# Shaping a nanobody against an AlpA family regulator

The target is an AlpA family transcriptional regulator from Pseudomonadota, or possibly one domain of it.

Target sequence: MAQRTDTSTIPDALKNFDSLPDSANVRQSVVQGLVGCSAATVWRMVKRGSLPAPRKLSERVTTWNVGELRKALAE

Starting nanobody: QVKLQESGGGLVQPGGSLRLSCASSVPIFGAPMLGWYRQAPGKQRELVAGITILGIPLYADSVKGRFTISRDDAKNTVFLQMNSLTTEDTAVYYCNARQVVDDEFYHYWGQGTQVTVSS

Structure prediction before any mutation:
């Protein structure tokens, strides 16, 4: 829920990414914020192997593992 | 191209503090991530701290709670405040700017500044 005077649209999981456990999973908007790029670029980076492949939690829920993202970002 | 210059390294006693600075020769506010890596003798270079273009910090587990990264985009500068230093923090610290080029990460590196923690 966004407040009218709050200009932040940053997902809570992105804001608190550093405190998430390695076992946690995050959605695409968090990955986009971490890398600073578009959805299209995220998917091309996945295809190229520059970012880890996502996991489907269910038919309609695609997520990325936090530990794998940290490893990619640390390299 | 981007040139990064570190400063603020030196010799400090355990429990002490240092503040590293990294200035860029060109504006770097568009870089997706700025950060600090370190390399101790005989070890691989490792990420110490990163900060995204949105100001979201990331820390190695070994430094969480002790180190703070920040960026000042108006001054094209990134900082690393290092508190409660231990001998295990002894390393050359490198400033880093990460960009996405051709859908891959591309890194620009500074020359490094030595941090030595010794009694």
């Amino acid at each position: 829920m966004a407040q009218r005077t709050d200009t932040s649209t940053i997902p809570d999981a992105l804001k608190n990414f550093d405190s998430l456990p390695d076992s946690a999973n995050v959605r695409q908007s968090v990955v986009q914020g971490l890398v600073g790029c578009s959805a299209a670029t995220v998917w091309r980076m996945v295809k190229r192997g520059s970012l880890p492949a996502p996991r489907k939690l269910s038919e309609r829920v695609t997520t990325w593992n936090v530990g794998e993202l940290r490893k990619a970002l640390a390299e | 191209q981007v040139k990064l210059q570190e400063s603020g390294g030196g010799l400090v006693q355990p429990g002490g503090s240092l503040r590293l600075s990294c200035a860029s020769s060109v504006p770097i506010f568009g870089a997706p991530m700025l950060g600090w890596y370190r390399q101790a003798p005989g070890k691989q270079r490792e990420l110490v701290a990163g900060i995204t273009i949105l100001g979201i910090p990331l820390y190695a587990d070994s430094v969480k709670g002790r180190f703070t990264i920040s960026r000042d985009d108006a001054k094209n500068t990134v900082f690393l405040q290092m508190n409660s230093l231990t001998t295990e923090d002894t390393a050359v610290y490198y400033c880093n700017a990460r960009q996405v080029v051709d859908d891959e990460f591309y890194h620009y590196w500074g020359q490094g500044t030595q941090v030595t923690v010794s009694s």

The site is largely helical, with hydrophobic side chains such as L14, F17, L34, V35, M45 and L73 and a positively charged pair, R44 and R48. Numbering is sequential along each chain and follows no antibody scheme. All structures and binding outcomes here are computed predictions, not assay results. Every swap is in the binder, and each mutant is compared with its parent, the best design so far.

## The acidic stretch of CDR3, and CDR2

Does the D102Y mutant hold the target as well as its parent?

Result: Yes, about as well, by prediction. Aspartate and tyrosine at this CDR3 position both only graze the target's R48. The binder's V100 gains contact with target C37, while its D103 loses a salt bridge to R48. The parent stays.

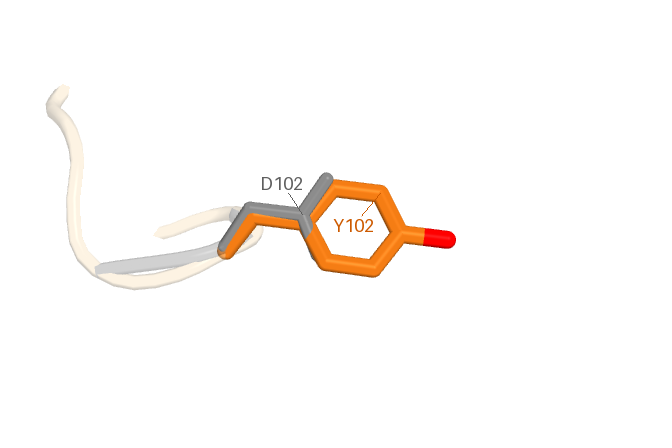
D102Y, with no target residue near enough to draw; close-ups show old side chains in gray, new ones in orange and target residues in blue. Each close-up shows one of several predicted models, with close polar atoms joined by dashes; the text follows the consensus of the predictions, so the two can differ.

What is the verdict on I56L with D103Y?

Result: Neutral; predicted binding is flat. In CDR2, L56 keeps the contact with target L14 and adds K15. In CDR3, Y103 gives up salt bridges to target R44 and R48 but lies against both, plus T41 and M45. Broader packing may offset the lost charge. Neither swap is kept.

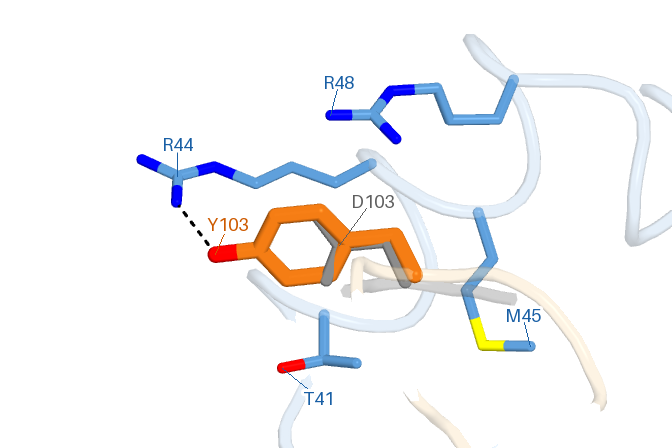
D103Y with target T41, R44, M45 and R48.

Does I53Q reduce binding?

Result: No, it increases predicted binding. This CDR2 isoleucine has no steady target contact, and glutamine only brushes the target's G36. A polar side chain may suit a partly exposed position, though the contacts do not explain the gain. This mutant becomes the parent.

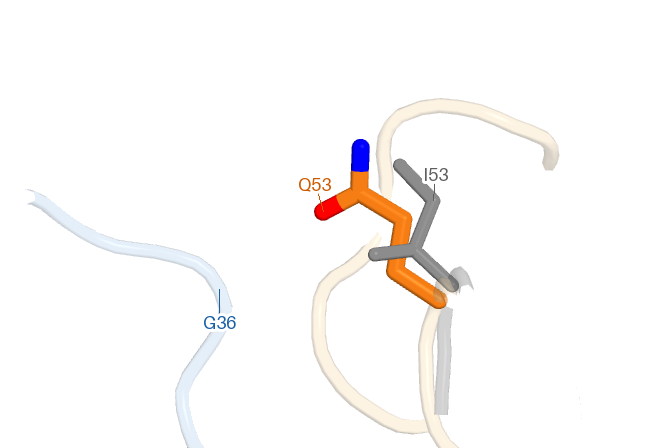
I53Q beside target G36.

Good or bad for binding: P57L?

Result: Bad, as modelled. Proline and leucine at this CDR2 position both scarcely reach the target's D18, and the binder's M33 loses contact with target L73. Proline restricts the backbone, so it may be shaping the loop. P57 stays.

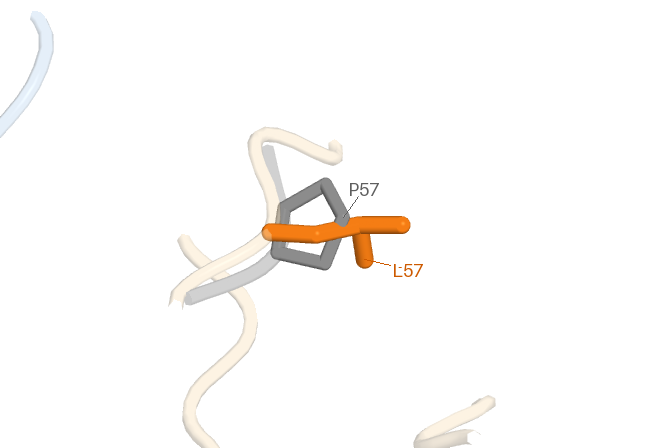
P57L, with no target residue near enough to draw.

## Where CDR2 and CDR3 meet the helices

Does the mutant with I56D and D103E hold on as well as its parent?

Result: No, predicted binding is far weaker, with no reliable pose. In the parent, I56 rests on target L14 and D103 pairs with target R44. Glutamate preserves the charge at 103, so an aspartate facing leucine seems the likelier problem, but neither swap is isolated. Both are dropped.

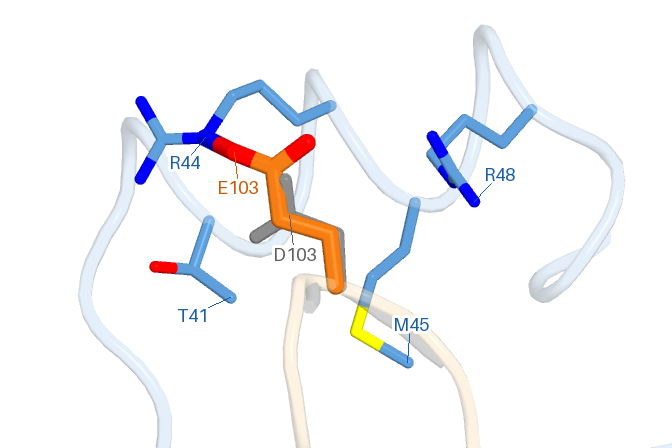
D103E with target T41, R44, M45 and R48.

How do I56R and L58M fare together?

Result: Very unfavourably; computed binding falls sharply, and the binder cannot be placed with confidence. The original CDR2 residues cover the target's L14 and F17. A charge at 56 or a more flexible chain at 58 could disturb that hydrophobic fit. The parent stays.

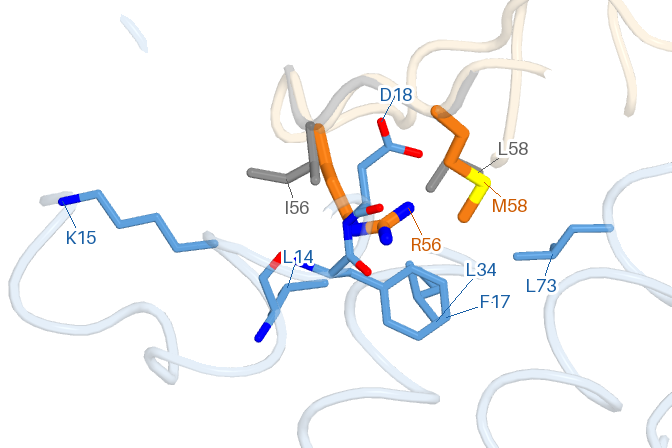
L58M and I56R laid onto the parent's pose, near target L14, K15, F17, D18, L34 and L73.

Does R98Y reduce binding?

Result: Yes, greatly, in the prediction, leaving no dependable pose. In CDR3, R98 lies against the target's L73 and hydrogen bonds to the backbone of A72 and L73. A rigid tyrosine probably cannot reproduce arginine's reach and multiple hydrogen bond donors. R98 stays.

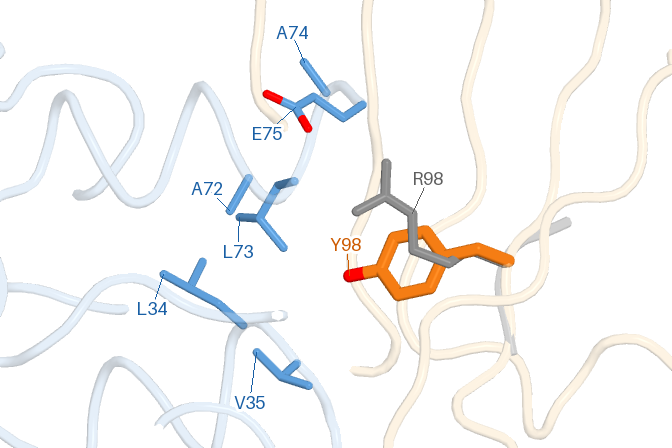
R98Y near target L34, V35 and A72 through E75.

Good or bad for binding: T52D with L58M?

Result: Very bad, by prediction, with no trustworthy pose. In the parent's CDR2, T52 contacts target L34 and L58 contacts F17. Burying an aspartate could be costly, but L58M also appears in the I56R mutant, so blame is uncertain. Neither swap is kept.

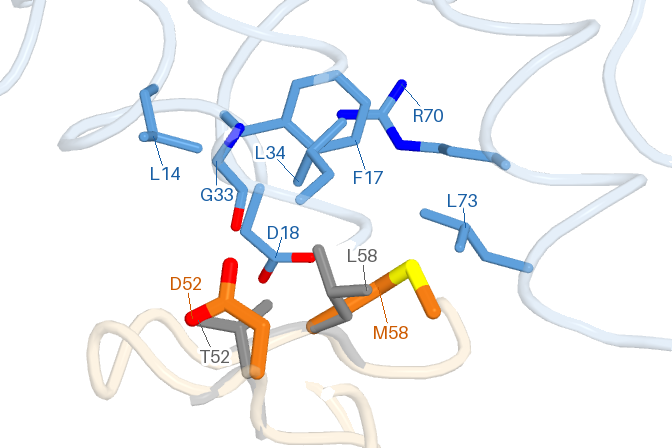
L58M and T52D laid onto the parent's pose, near target L14, F17, G33, L34 and L73.

## The rim of the interface

Does the mutant with F29V and P57Y keep its hold on the target?

Result: No, it is predicted to hold far less well. Position 29 in CDR1 has no steady contact either way, and Y57, like proline, only skims target D18. The binder's M33 and T52 lose target L73 and L34, while its L54 and L58 gain G33 and L73. This suggests the loops shift, though either swap could be responsible. The parent stays.

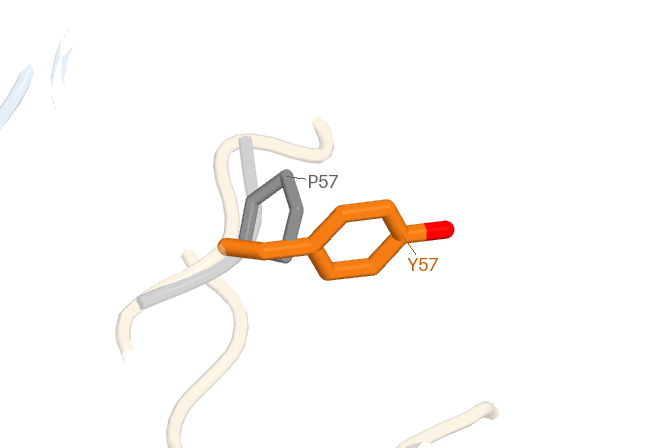
P57Y, with no target residue near enough to draw.

What is the verdict on P57F?

Result: Unfavourable; predicted binding goes down. Phenylalanine also only skims target D18. Again the binder's M33 and T52 lose their contacts, and its L54 gains target G33. Every replacement tried for P57 accompanies a decline, consistent with a structural role. Proline stays.

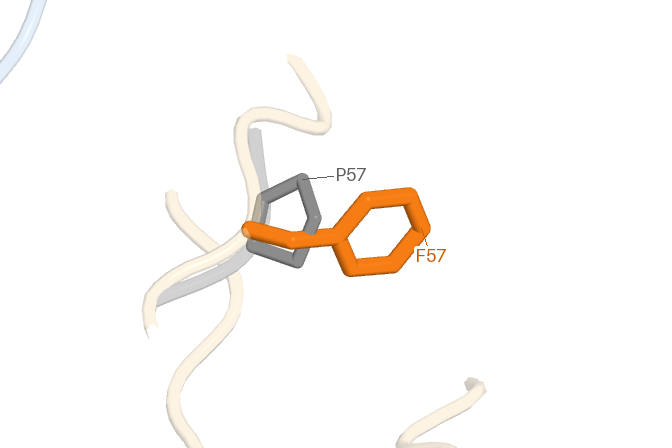
P57F, with no target residue near enough to draw.

## The arginine pair and the CDR2 face

Does D103Q reduce binding?

Result: Yes, modelled binding drops. Glutamine retains the packing against target R44 and R48 and the backbone hydrogen bond to S50, but loses the salt bridge to R44. That loss, with no added packing, plausibly accounts for the decline. D103 stays.

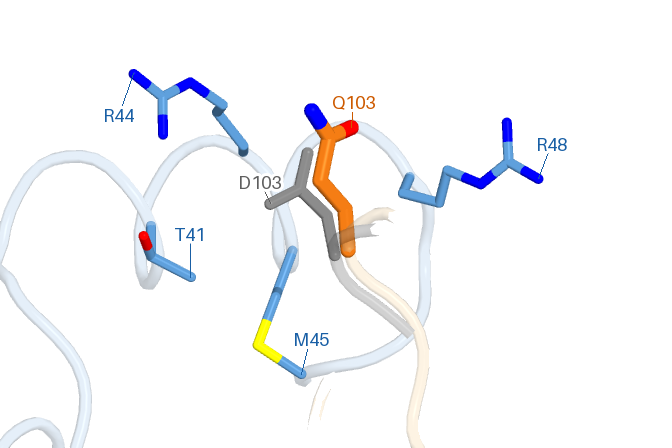
D103Q with target T41, R44, M45 and R48.

Good or bad for binding: L58K with D103F?

Result: Very bad, as computed, and no convincing pose emerges. Lysine puts a charge where leucine meets the target's F17, and phenylalanine removes the charge facing R44. Since an aromatic at 103 is tolerated alongside I56L, suspicion leans toward L58K. Both are dropped.

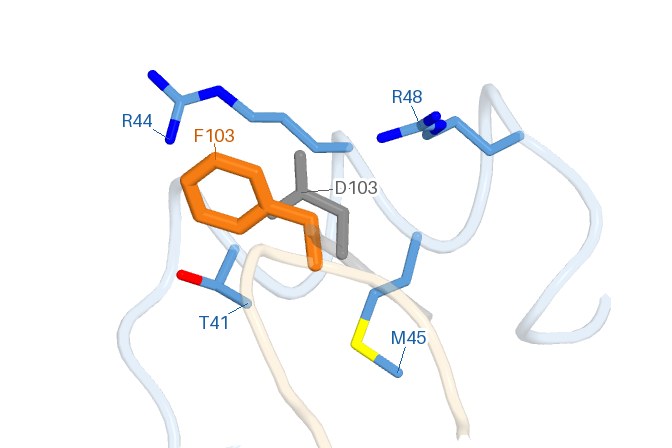
D103F with target T41, R44, M45 and R48.

Does the mutant with F29E and L54H hold on as well as its parent?

Result: Yes, about equally, by prediction. Position 29 still makes no steady contact. In CDR2, L54 grazes target T5, L14 and G33, whereas H54 settles against I10. The binder's M33 loses target L73 here too, so that contact seems dispensable. The parent stays.

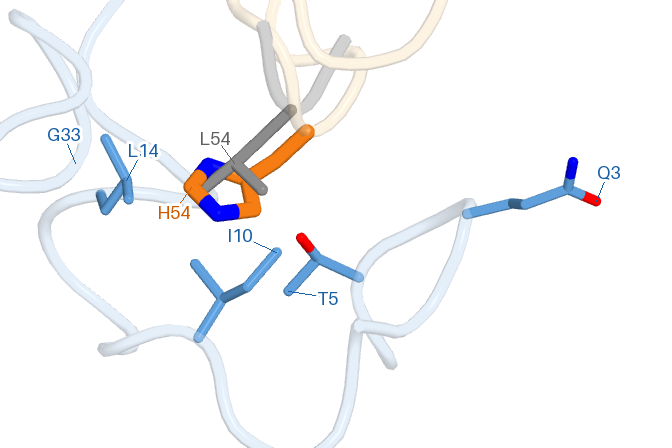
L54H among target Q3, T5, I10, L14 and G33.

## CDR3 and its partners in the other loops

How do T52L and D103E fare together?

Result: Unfavourably; expected binding goes down. Leucine keeps threonine's contact with target L34, while glutamate keeps the R44 salt bridge and adds M45. The binder's V100 gains target C37 and its M33 loses L73. These contacts do not explain the decline, though both larger side chains may fit less comfortably. Neither is kept.

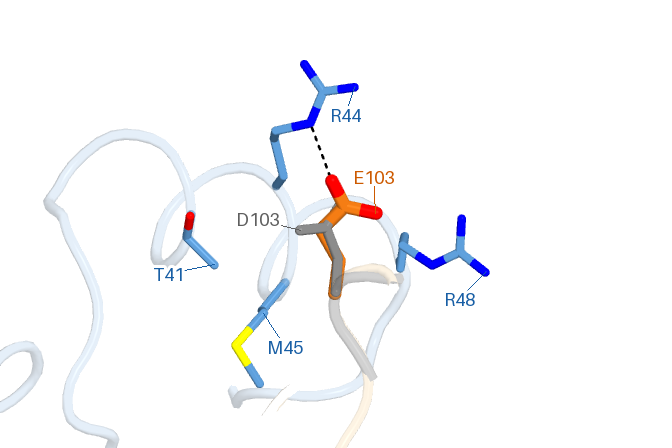
D103E beside target T41, R44, M45 and R48.

Does R98V reduce binding?

Result: Yes, the prediction is weaker. Valine hardly reaches target L73 and cannot make arginine's hydrogen bonds to the A72 and L73 backbone. The binder's T52 also loses target L34. New contacts from binder F105 to target L73, and from H107 and W109 to E75, apparently do not compensate. R98 stays.

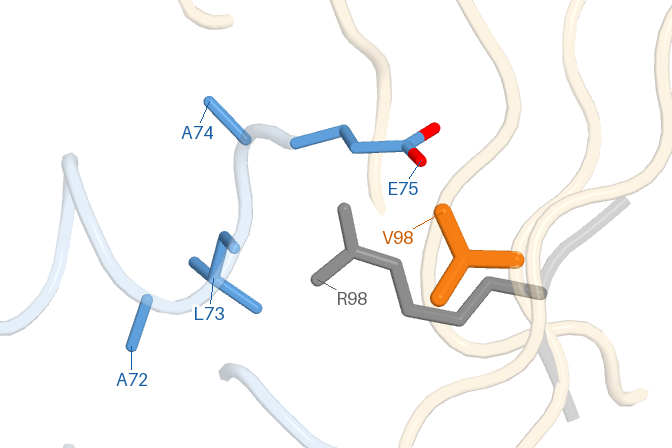
R98V near target A72, L73, A74 and E75.

Good or bad for binding: D102Y with D103Q?

Result: Neither, as modelled. Q103 again lacks the salt bridge to target R44, but Y102 now lies against that arginine, and its backbone hydrogen bond moves from R48 to R44. Since D103Q alone is unfavourable, tyrosine appears to make up the loss. The parent stays.

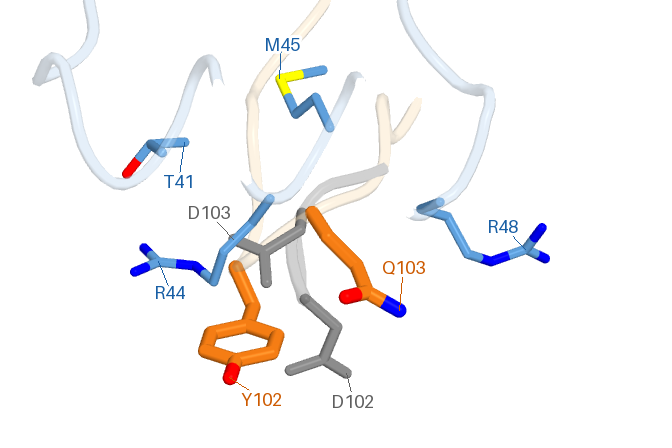
D103Q and D102Y with target T41, R44, M45 and R48.

Does the mutant with T52N and V100I hold on as well as its parent?

Result: Yes, and it is predicted to hold better. Asparagine trades threonine's packing on target L34 for hydrogen bonds to the backbone of G33 and L34. In CDR3, valine contacts only target M45, while isoleucine, one carbon larger, also reaches V35, C37 and T41. The binder's L54 and L58 gain target G33 and R70. Either swap or both may help, and both carry forward into the new parent.

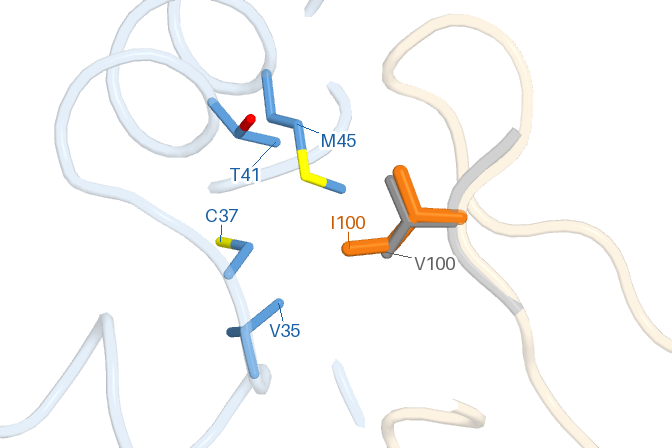
V100I among target V35, C37, T41 and M45.

What is the verdict on M33I?

Result: Neutral; predicted binding is flat. In this parent, the CDR1 methionine has no steady target contact, and isoleucine only brushes the target's L34 and L73, probably too lightly to matter. M33 stays.

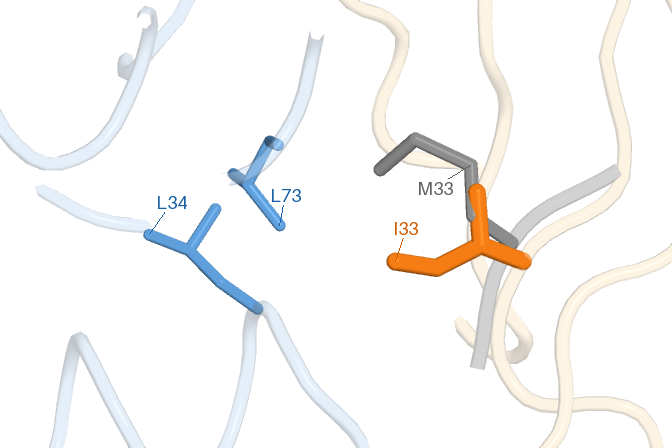
M33I near target L34 and L73.

## What this target wants from a binder

The best design carries T52N, I53Q and V100I. Its predicted binding is far better than the starting nanobody's, and its modelled interface is moderately confident.

Final sequence: QVKLQESGGGLVQPGGSLRLSCASSVPIFGAPMLGWYRQAPGKQRELVAGINQLGIPLYADSVKGRFTISRDDAKNTVFLQMNSLTTEDTAVYYCNARQIVDDEFYHYWGQGTQVTVSS

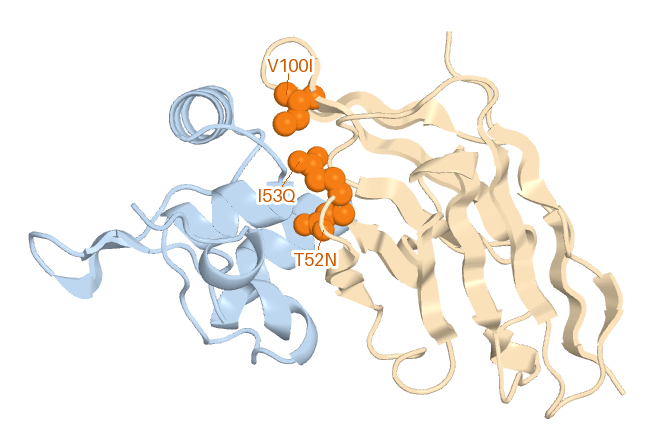
The final complex, with the target pale blue, the binder pale orange and side chains that differ from the start as orange spheres.

The predictions favor hydrophobic binder residues over the target's hydrophobic patches: isoleucine or leucine at 56 against L14, leucine at 58 against F17 and L73, and isoleucine at 100 beside F105 against V35 and M45. They favor hydrogen bond donors facing the target's backbone: R98 at A72 and L73, and N52 at G33 and L34, although N52 and I100 are supported only as a pair. Glutamine is preferred to isoleucine at 53.

Facing the target's R44, aspartate at binder position 103 serves well, though tyrosine packing from 102 or 103 appears able to stand in for its salt bridge. The predictions argue against replacing P57 or R98, and against D103Q alone. They also discourage charges at 52, 56 or 58 and methionine at 58, with the caution that those swaps appear only in pairs.